Antibody Fv design against an HTH arsR-type domain-containing protein

Target, an HTH arsR-type domain-containing protein from Bacteroidota: MEVEKGKTAKYLREKLGGIPGQAKEQLKEFNQQKKKITEALKEEELTVKQLAEKLEMPSHEVMYYLSSLVKYGQVLVGDIDDMDEYYTYKLNK

Starting Fv, with its heavy chain (HC) and light chain (LC) each numbered sequentially: VH: QVQLVQSGAEVKKPGASVKVSCKASGYTDDDYFIHWVRQAPGQGLEWMGRIDFFLGLTKYAPRLQDRVTMTRDTSTSTVYMELSSLRSEDTAVYYCARKVDPSSQYWGQGTTVTVSS VL: DVVMTQSPLSLPVTLGQPASISCKSSQSLLKKNGRNYLNWFQQRPGQSPRRLIYEASKRGSGVPDRFSGSGSGTDFTLKISRVEAEDVGVYYCMQVRQAPHTFGQGTRLEIK

Co-folded model of the target and the binder:
Amino acid sequence: MEVEKGKTAKYLREKLGGIPGQAKEQLKEFNQQKKKITEALKEEELTVKQLAEKLEMPSHEVMYYLSSLVKYGQVLVGDIDDMDEYYTYKLNK
Amino acid sequence: QVQLVQSGAEVKKPGASVKVSCKASGYTDDDYFIHWVRQAPGQGLEWMGRIDFFLGLTKYAPRLQDRVTMTRDTSTSTVYMELSSLRSEDTAVYYCARKVDPSSQYWGQGTTVTVSS
Amino acid sequence: DVVMTQSPLSLPVTLGQPASISCKSSQSLLKKNGRNYLNWFQQRPGQSPRRLIYEASKRGSGVPDRFSGSGSGTDFTLKISRVEAEDVGVYYCMQVRQAPHTFGQGTRLEIK
Repeated sequence: MEVEKGKTAKYLREKLGGIPGQAKEQLKEFNQQKKKITEALKEEELTVKQLAEKLEMPSHEVMYYLSSLVKYGQVLVGDIDDMDEYYTYKLNK
Repeated sequence: QVQLVQSGAEVKKPGASVKVSCKASGYTDDDYFIHWVRQAPGQGLEWMGRIDFFLGLTKYAPRLQDRVTMTRDTSTSTVYMELSSLRSEDTAVYYCARKVDPSSQYWGQGTTVTVSS
Repeated sequence: DVVMTQSPLSLPVTLGQPASISCKSSQSLLKKNGRNYLNWFQQRPGQSPRRLIYEASKRGSGVPDRFSGSGSGTDFTLKISRVEAEDVGVYYCMQVRQAPHTFGQGTRLEIK
């Protein structure tokens, strides 16, 4: 099967720029990472640092996924110790 | 090195509002709290409240909760304290403060707010 | 609100001599975890406050070992073993057991 002369650039732009499956794959990855966090919270309330250590996930990624989970009500903010000044996080059951 | 830099001095009339900024630098972690503390001339320290930089959740001193609002801007690493319905008693130096770890706490340089009648 | 009461309010001290400041709270600052939710601050003339002591007895980073804190529950003490000229300023205790966090009235330390 041959690419027509003079149409190679158009074909490549359409194939590279029009891959809608990338958006779907990013959403699947996002949901998989959120699930790791919610699974870890099933047994105990954890801080960002504790989640990062347990999941071997960078703290900024934990915070990114937690913000979504809190915003949509899957995770609640726990209490704070006023000396330590970190929230724990827990499942919304 | 953690540093908190506050906005410049303000002169206001009674009934106006003031918004003081506190910009953090030298951080890589957004999981922290900023506290606001004020000091009237010749007086002691008064805790006004705190804001969690990550989620933007706040806790205010009850005497001020009707007039104080704390917000943050994650894109500039800045928190704001706004005090409305100003009175002469609100004349003070306003400080922001943050813990970095259990043994280390940092304070802004202070912002003088003068409310003249 | 938890009321924090300091004494003395004015403390003239000779250089090289010890100084002691008392702080009493209207409610216990001791939680079940065994920690006392009490901090000490220093404010030098014209400067922002600086935390000296946290958890009643733990020195902050960079705080000289001549500063020490002790006490539990409702009674706390800040001690300076040998006062230096740079120690001039106002000292505050602060409870963080519950909101609103509250400060003592301050103790002005002066060299006589």

All structures and outcomes here were computed predictions, and none was measured at the bench.

Step 1. HC L55M replaced a CDR-H2 leucine that rested against target Y89. With this swap, the binder was predicted to grip the target worse. Methionine also reached target L66 and S67, but HC F54 lost S67, HC D31 lost Y86, and HC H35 no longer pressed against E85. The longer side chain may have unsettled its neighbours.

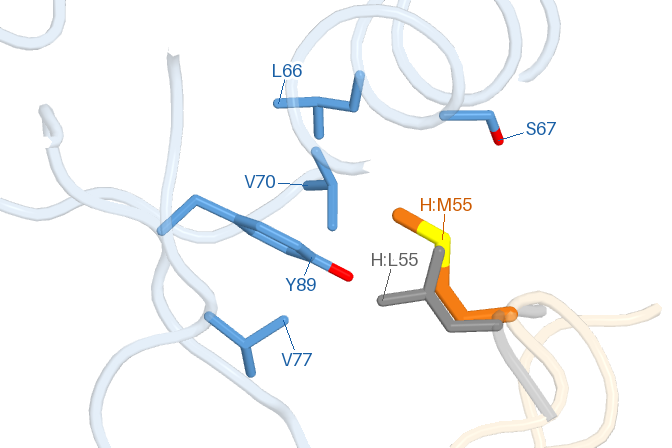
HC L55M, with the old side chain gray, the new one orange, and target L66, S67, V70, V77 and Y89 blue. Each close-up shows one of several predicted models, with close polar atoms joined by dashes; the description keeps to bonds found in a majority of the models.

Step 2. HC K99R changed a CDR-H3 lysine that hydrogen-bonded to the target's M83 backbone and touched E85. The predicted affinity hardly moved, and the baseline stood. Arginine instead met target D84 and bonded to its backbone, apparently an even trade.

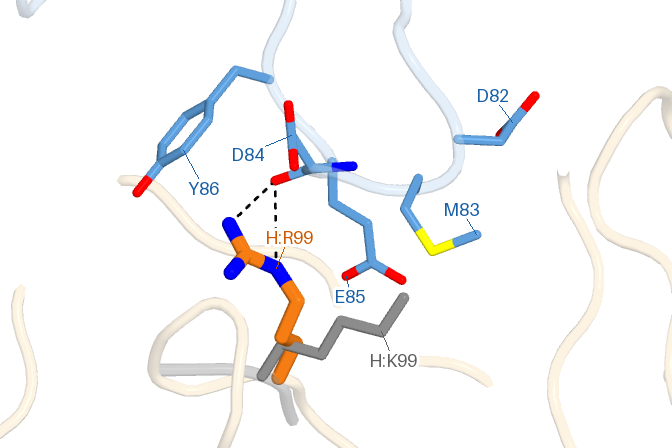
HC K99R beside target residues D82 through Y86.

Step 3. LC Y37E replaced a CDR-L1 tyrosine that hydrogen-bonded to target D81 and lay against both D81 and M83. Relative to the baseline, the modelled binder probably bound worse. Glutamate kept the M83 contact, though LC R35 lost its own. Placing a negative charge beside target D81 likely caused repulsion.

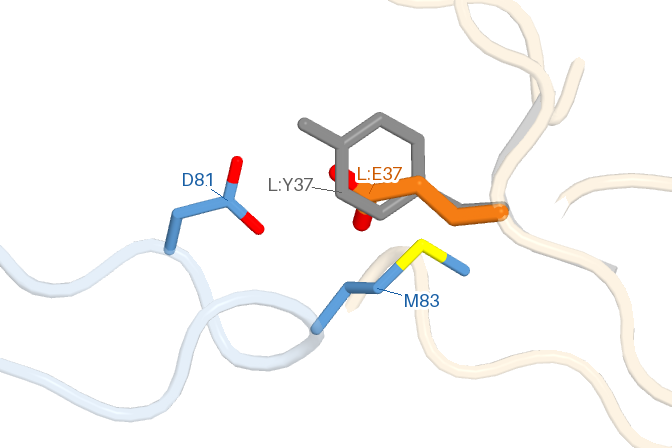
LC Y37E with target D81 and M83.

Step 4. LC V96I enlarged a CDR-L3 valine that touched target M83. The prediction marked it as probably neutral, and it was not kept. Isoleucine touched target D82 as well as M83, suggesting room for the extra carbon but little reward.

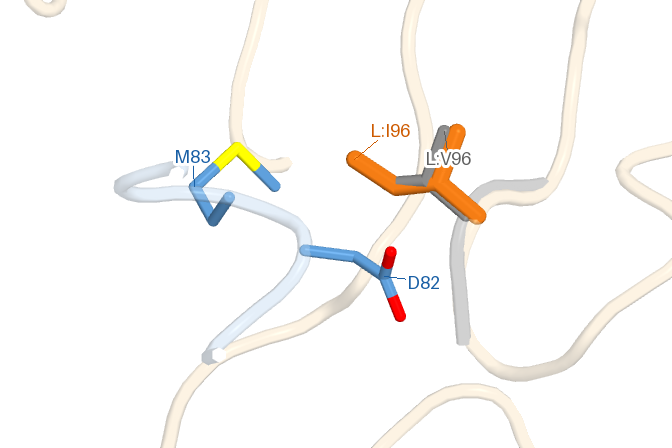
LC V96I with target D82 and M83.

Step 5. LC L38M changed a CDR-L1 leucine that only grazed target M83. It left a binder predicted to be about equally good, so the baseline stayed. Methionine was just as peripheral, which probably explained the indifference.

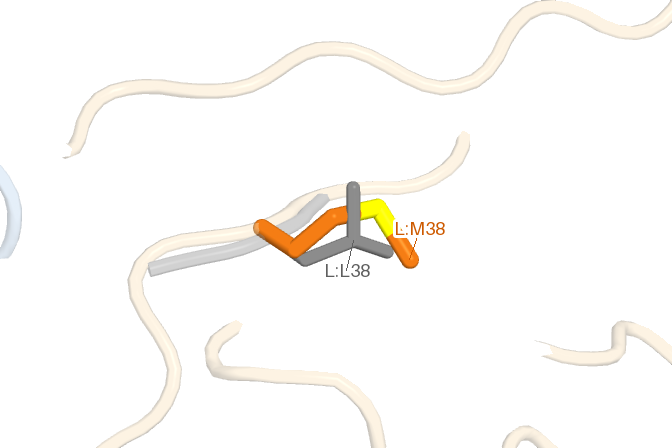
LC L38M, with no target residue near enough to draw.

Step 6. HC F54Y added a hydroxyl to the CDR-H2 ring that sat against target helix residues M63 and S67. The modelled grip worsened. Tyrosine held no consistent contact, and HC D31 lost target M63 and Y86, although HC D52 and L55 made new interactions with Y87. The hydroxyl may have fitted poorly against the helix.

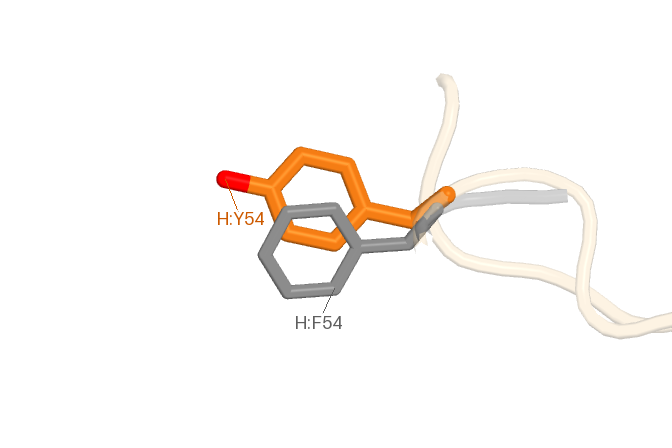
HC F54Y, with no target residue in drawing range.

Step 7. HC F54L put leucine in place of the same ring on target M63 and S67. Under this swap, computed affinity moved downward. Leucine found no stable partner and HC D31 again let go, despite new salt bridges from HC R50 and K59 to target D79. Together with step 6, this suggested that the helix suited phenylalanine's particular shape.

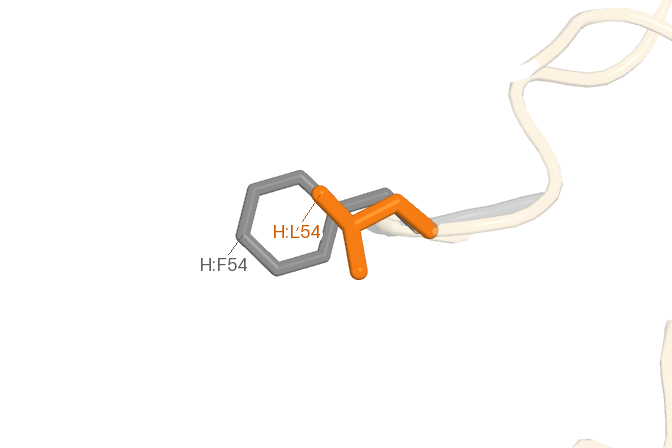
HC F54L, with no target residue close enough to show.

Step 8. LC R35H replaced a CDR-L1 arginine that formed salt bridges with target D81 and D84 and leaned on M83. Against the baseline, it was predicted to bind worse. Histidine kept none of these contacts, and LC E55 ended up near the like-charged target D84. A shorter, mostly neutral side chain probably could neither reach the acids nor balance their charge.

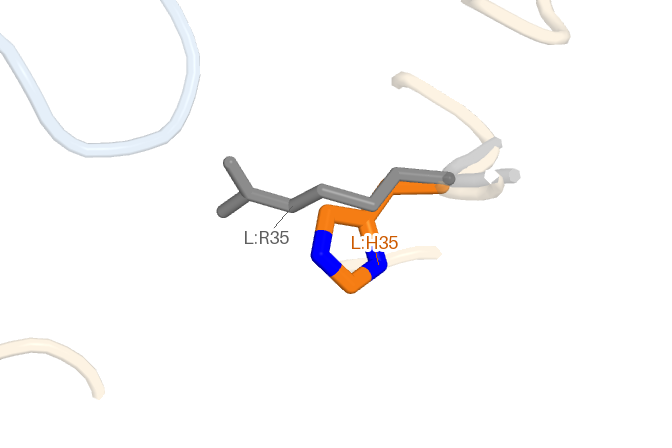
LC R35H, with no target residue near enough to draw.

Step 9. LC Y37P removed the tyrosine that touched target M83 and hydrogen-bonded to D81. The prediction read as probably a better binder, and it became the baseline. Proline retained M83, while LC K31 gained a salt bridge to target D81 and contact with M83. HC L55 gained target Y87, though some HC packing against E85 and Y86 disappeared. Unlike glutamate, proline added no repelling charge, and it may have reshaped the loop to bring the lysine in.

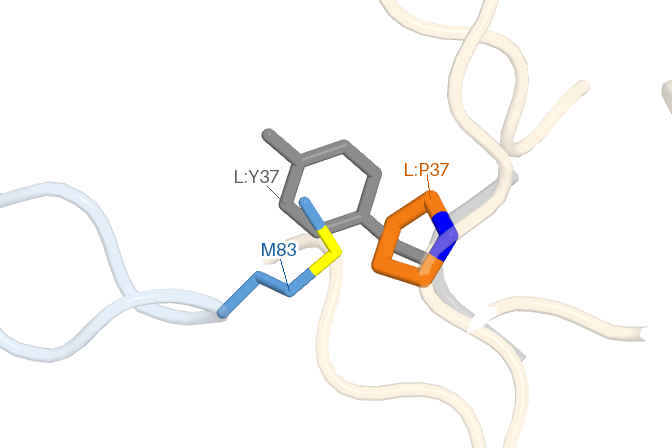
LC Y37P with target M83.

Step 10. On the baseline now carrying LC Y37P, HC L57P replaced a CDR-H2 leucine lying across target V77 and Y87. It left a weaker predicted binder. Proline reached only V77, and HC D31 lost target M63. Leucine's length was probably needed to span these strand residues.

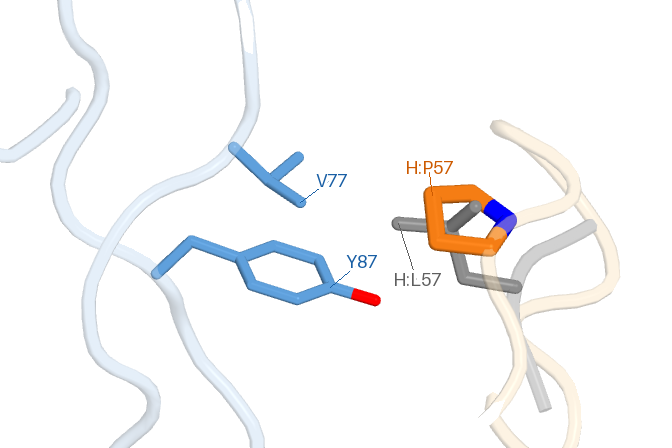
HC L57P with target V77 and Y87.

Step 11. HC L55Y changed the leucine that now touched target Y87 and Y89. The binder was predicted to grip about as well, and the swap was set aside. Tyrosine added target V70 and V77 and a hydrogen bond to Y89, but HC D31 lost M63. As with methionine, a larger residue's gains seemed to carry a cost nearby.

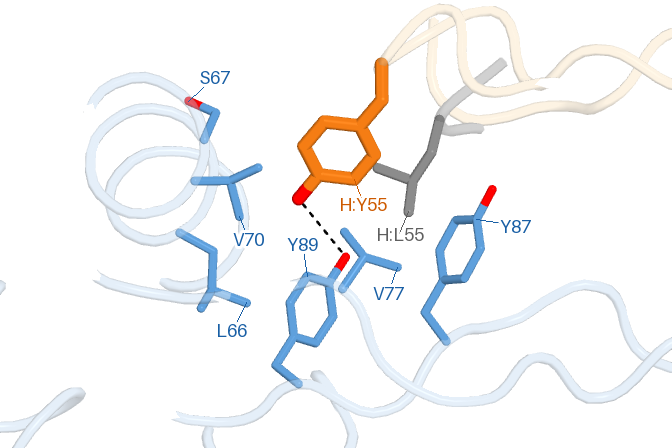
HC L55Y among target L66, S67, V70, V77, Y87 and Y89.

Step 12. HC R50K replaced a CDR-H2 arginine that lay against target I80 and formed a salt bridge with D82. Predicted affinity fell. Lysine preserved the bridge but lost I80, suggesting that positive charge alone was insufficient.

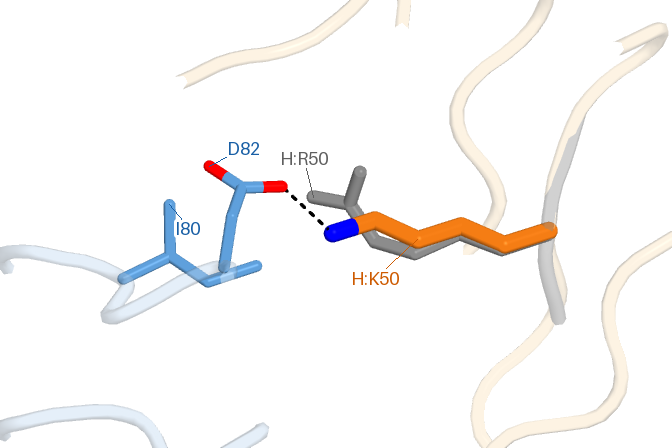
HC R50K with target I80 and D82.

Step 13. LC N36L changed a CDR-L1 asparagine at the fringe of target M83. In the prediction it probably bound much like the baseline, which was retained. Leucine also only brushed M83, so its hydrophobic surface presumably had little to cover.

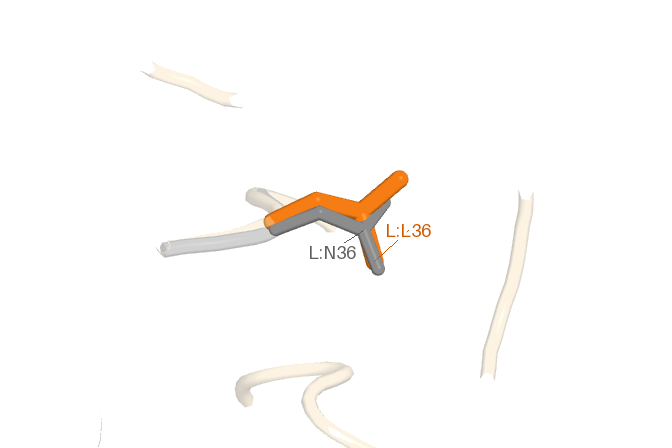
LC N36L, with no target residue in drawing range.

Step 14. HC R50I put a branched hydrophobic residue in place of the arginine on target I80 and D82. The computed verdict was probably a worse binder. Isoleucine held neither partner. Taken with step 12, this pointed to a need for both arginine's reach and its charge.

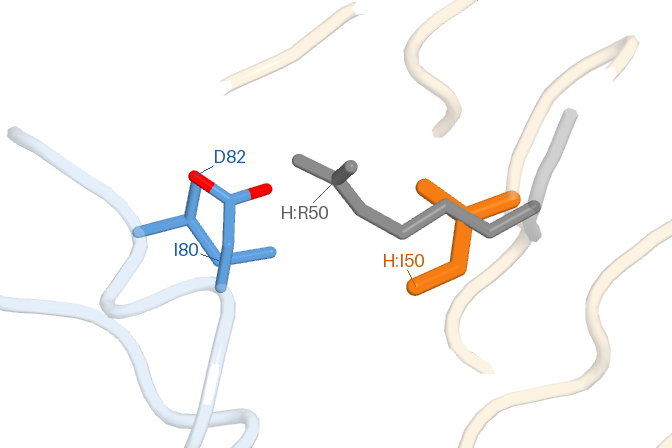
HC R50I with target I80 and D82.

Step 15. HC F33Y added a hydroxyl to the CDR-H1 ring nestled against target I80, E85 and Y87. It left a far weaker predicted binder. Tyrosine kept E85 and Y87 but lost I80, while HC L55 lost target Y87 and HC K99 regained E85. A snug site may have had no room for the polar group, though the contacts only partly explained so large a drop.

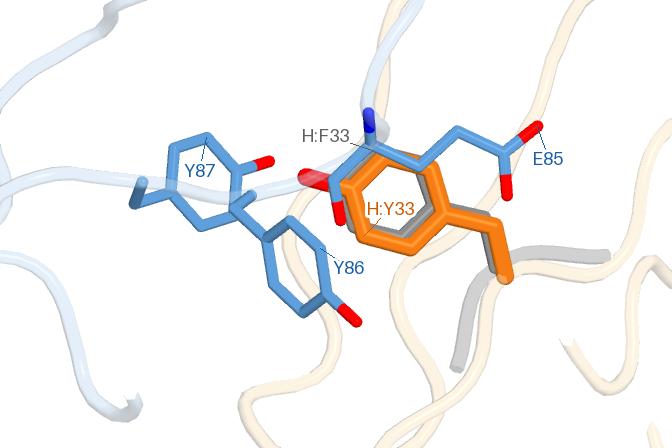
HC F33Y with target E85, Y86 and Y87.

Step 16. LC A99N enlarged a CDR-L3 alanine that only skimmed target D82. With it, the modelled binder gripped far worse. Asparagine made no lasting contact, LC V96 lost the baseline's backbone-to-backbone hydrogen bond with target M83, and HC contacts around Y87 and E85 shifted. The extra bulk may have pushed CDR-L3 out of alignment with the target loop.

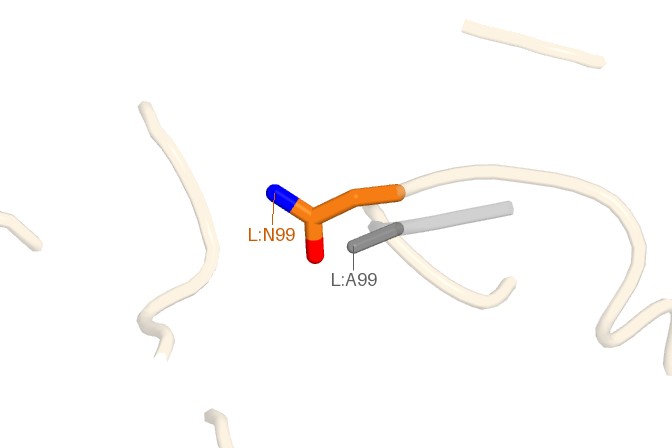
LC A99N, with no target residue close enough to show.

Step 17. HC D52Y replaced a CDR-H2 aspartate that touched target Y87. Predicted affinity moved upward, and the swap joined the baseline. Tyrosine still met Y87, while HC F33 gained target Y86, HC K99 regained E85, and HC L55 lost Y87. An aromatic ring probably suited Y87 better than a carboxylate did, and shedding negative charge may have helped against this acidic surface.

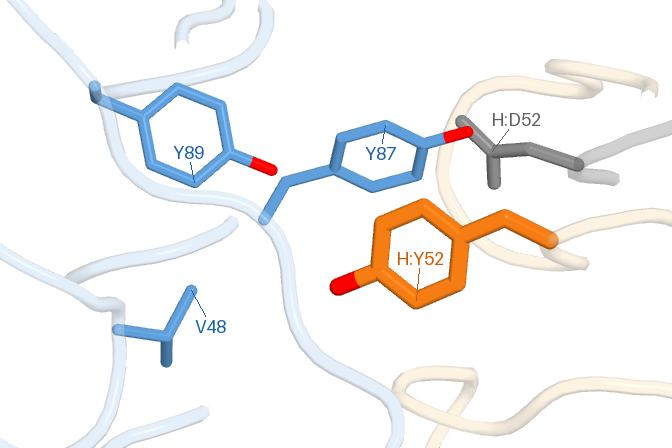
HC D52Y with target V48, Y87 and Y89.

The best design carried LC Y37P and HC D52Y. It was predicted to bind far better than the starting Fv, with a confidently modelled interface.

Final Fv: VH: QVQLVQSGAEVKKPGASVKVSCKASGYTDDDYFIHWVRQAPGQGLEWMGRIYFFLGLTKYAPRLQDRVTMTRDTSTSTVYMELSSLRSEDTAVYYCARKVDPSSQYWGQGTTVTVSS VL: DVVMTQSPLSLPVTLGQPASISCKSSQSLLKKNGRNPLNWFQQRPGQSPRRLIYEASKRGSGVPDRFSGSGSGTDFTLKISRVEAEDVGVYYCMQVRQAPHTFGQGTRLEIK

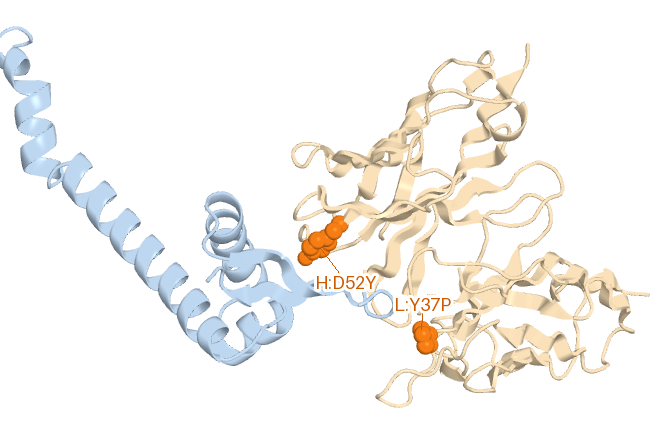
The final complex, with the target pale blue, the binder pale orange, and the side chains from LC Y37P and HC D52Y as orange spheres.

The predictions favored positive charge around the target's acidic D81–E85 stretch: LC K31 at D81, HC R50 at D82 and LC R35 at D84, with lysine or arginine at HC position 99 bonding to the backbone. Within that stretch, target M83 was held by LC P37 and by LC position 96, where valine or isoleucine served. The neighbouring strands and helix favored aromatic and hydrophobic partners: HC F33 on I80 and Y87, HC Y52 on Y87, HC F54 on M63 and S67, HC L55 on Y89, and HC L57 across V77 and Y87.

The predictions disfavored an acid beside target D81, shorter replacements for HC R50, HC L57 or LC R35, methionine for HC L55, and tyrosine or leucine for HC F54. Above all, they favored keeping HC F33 free of a hydroxyl and LC A99 small.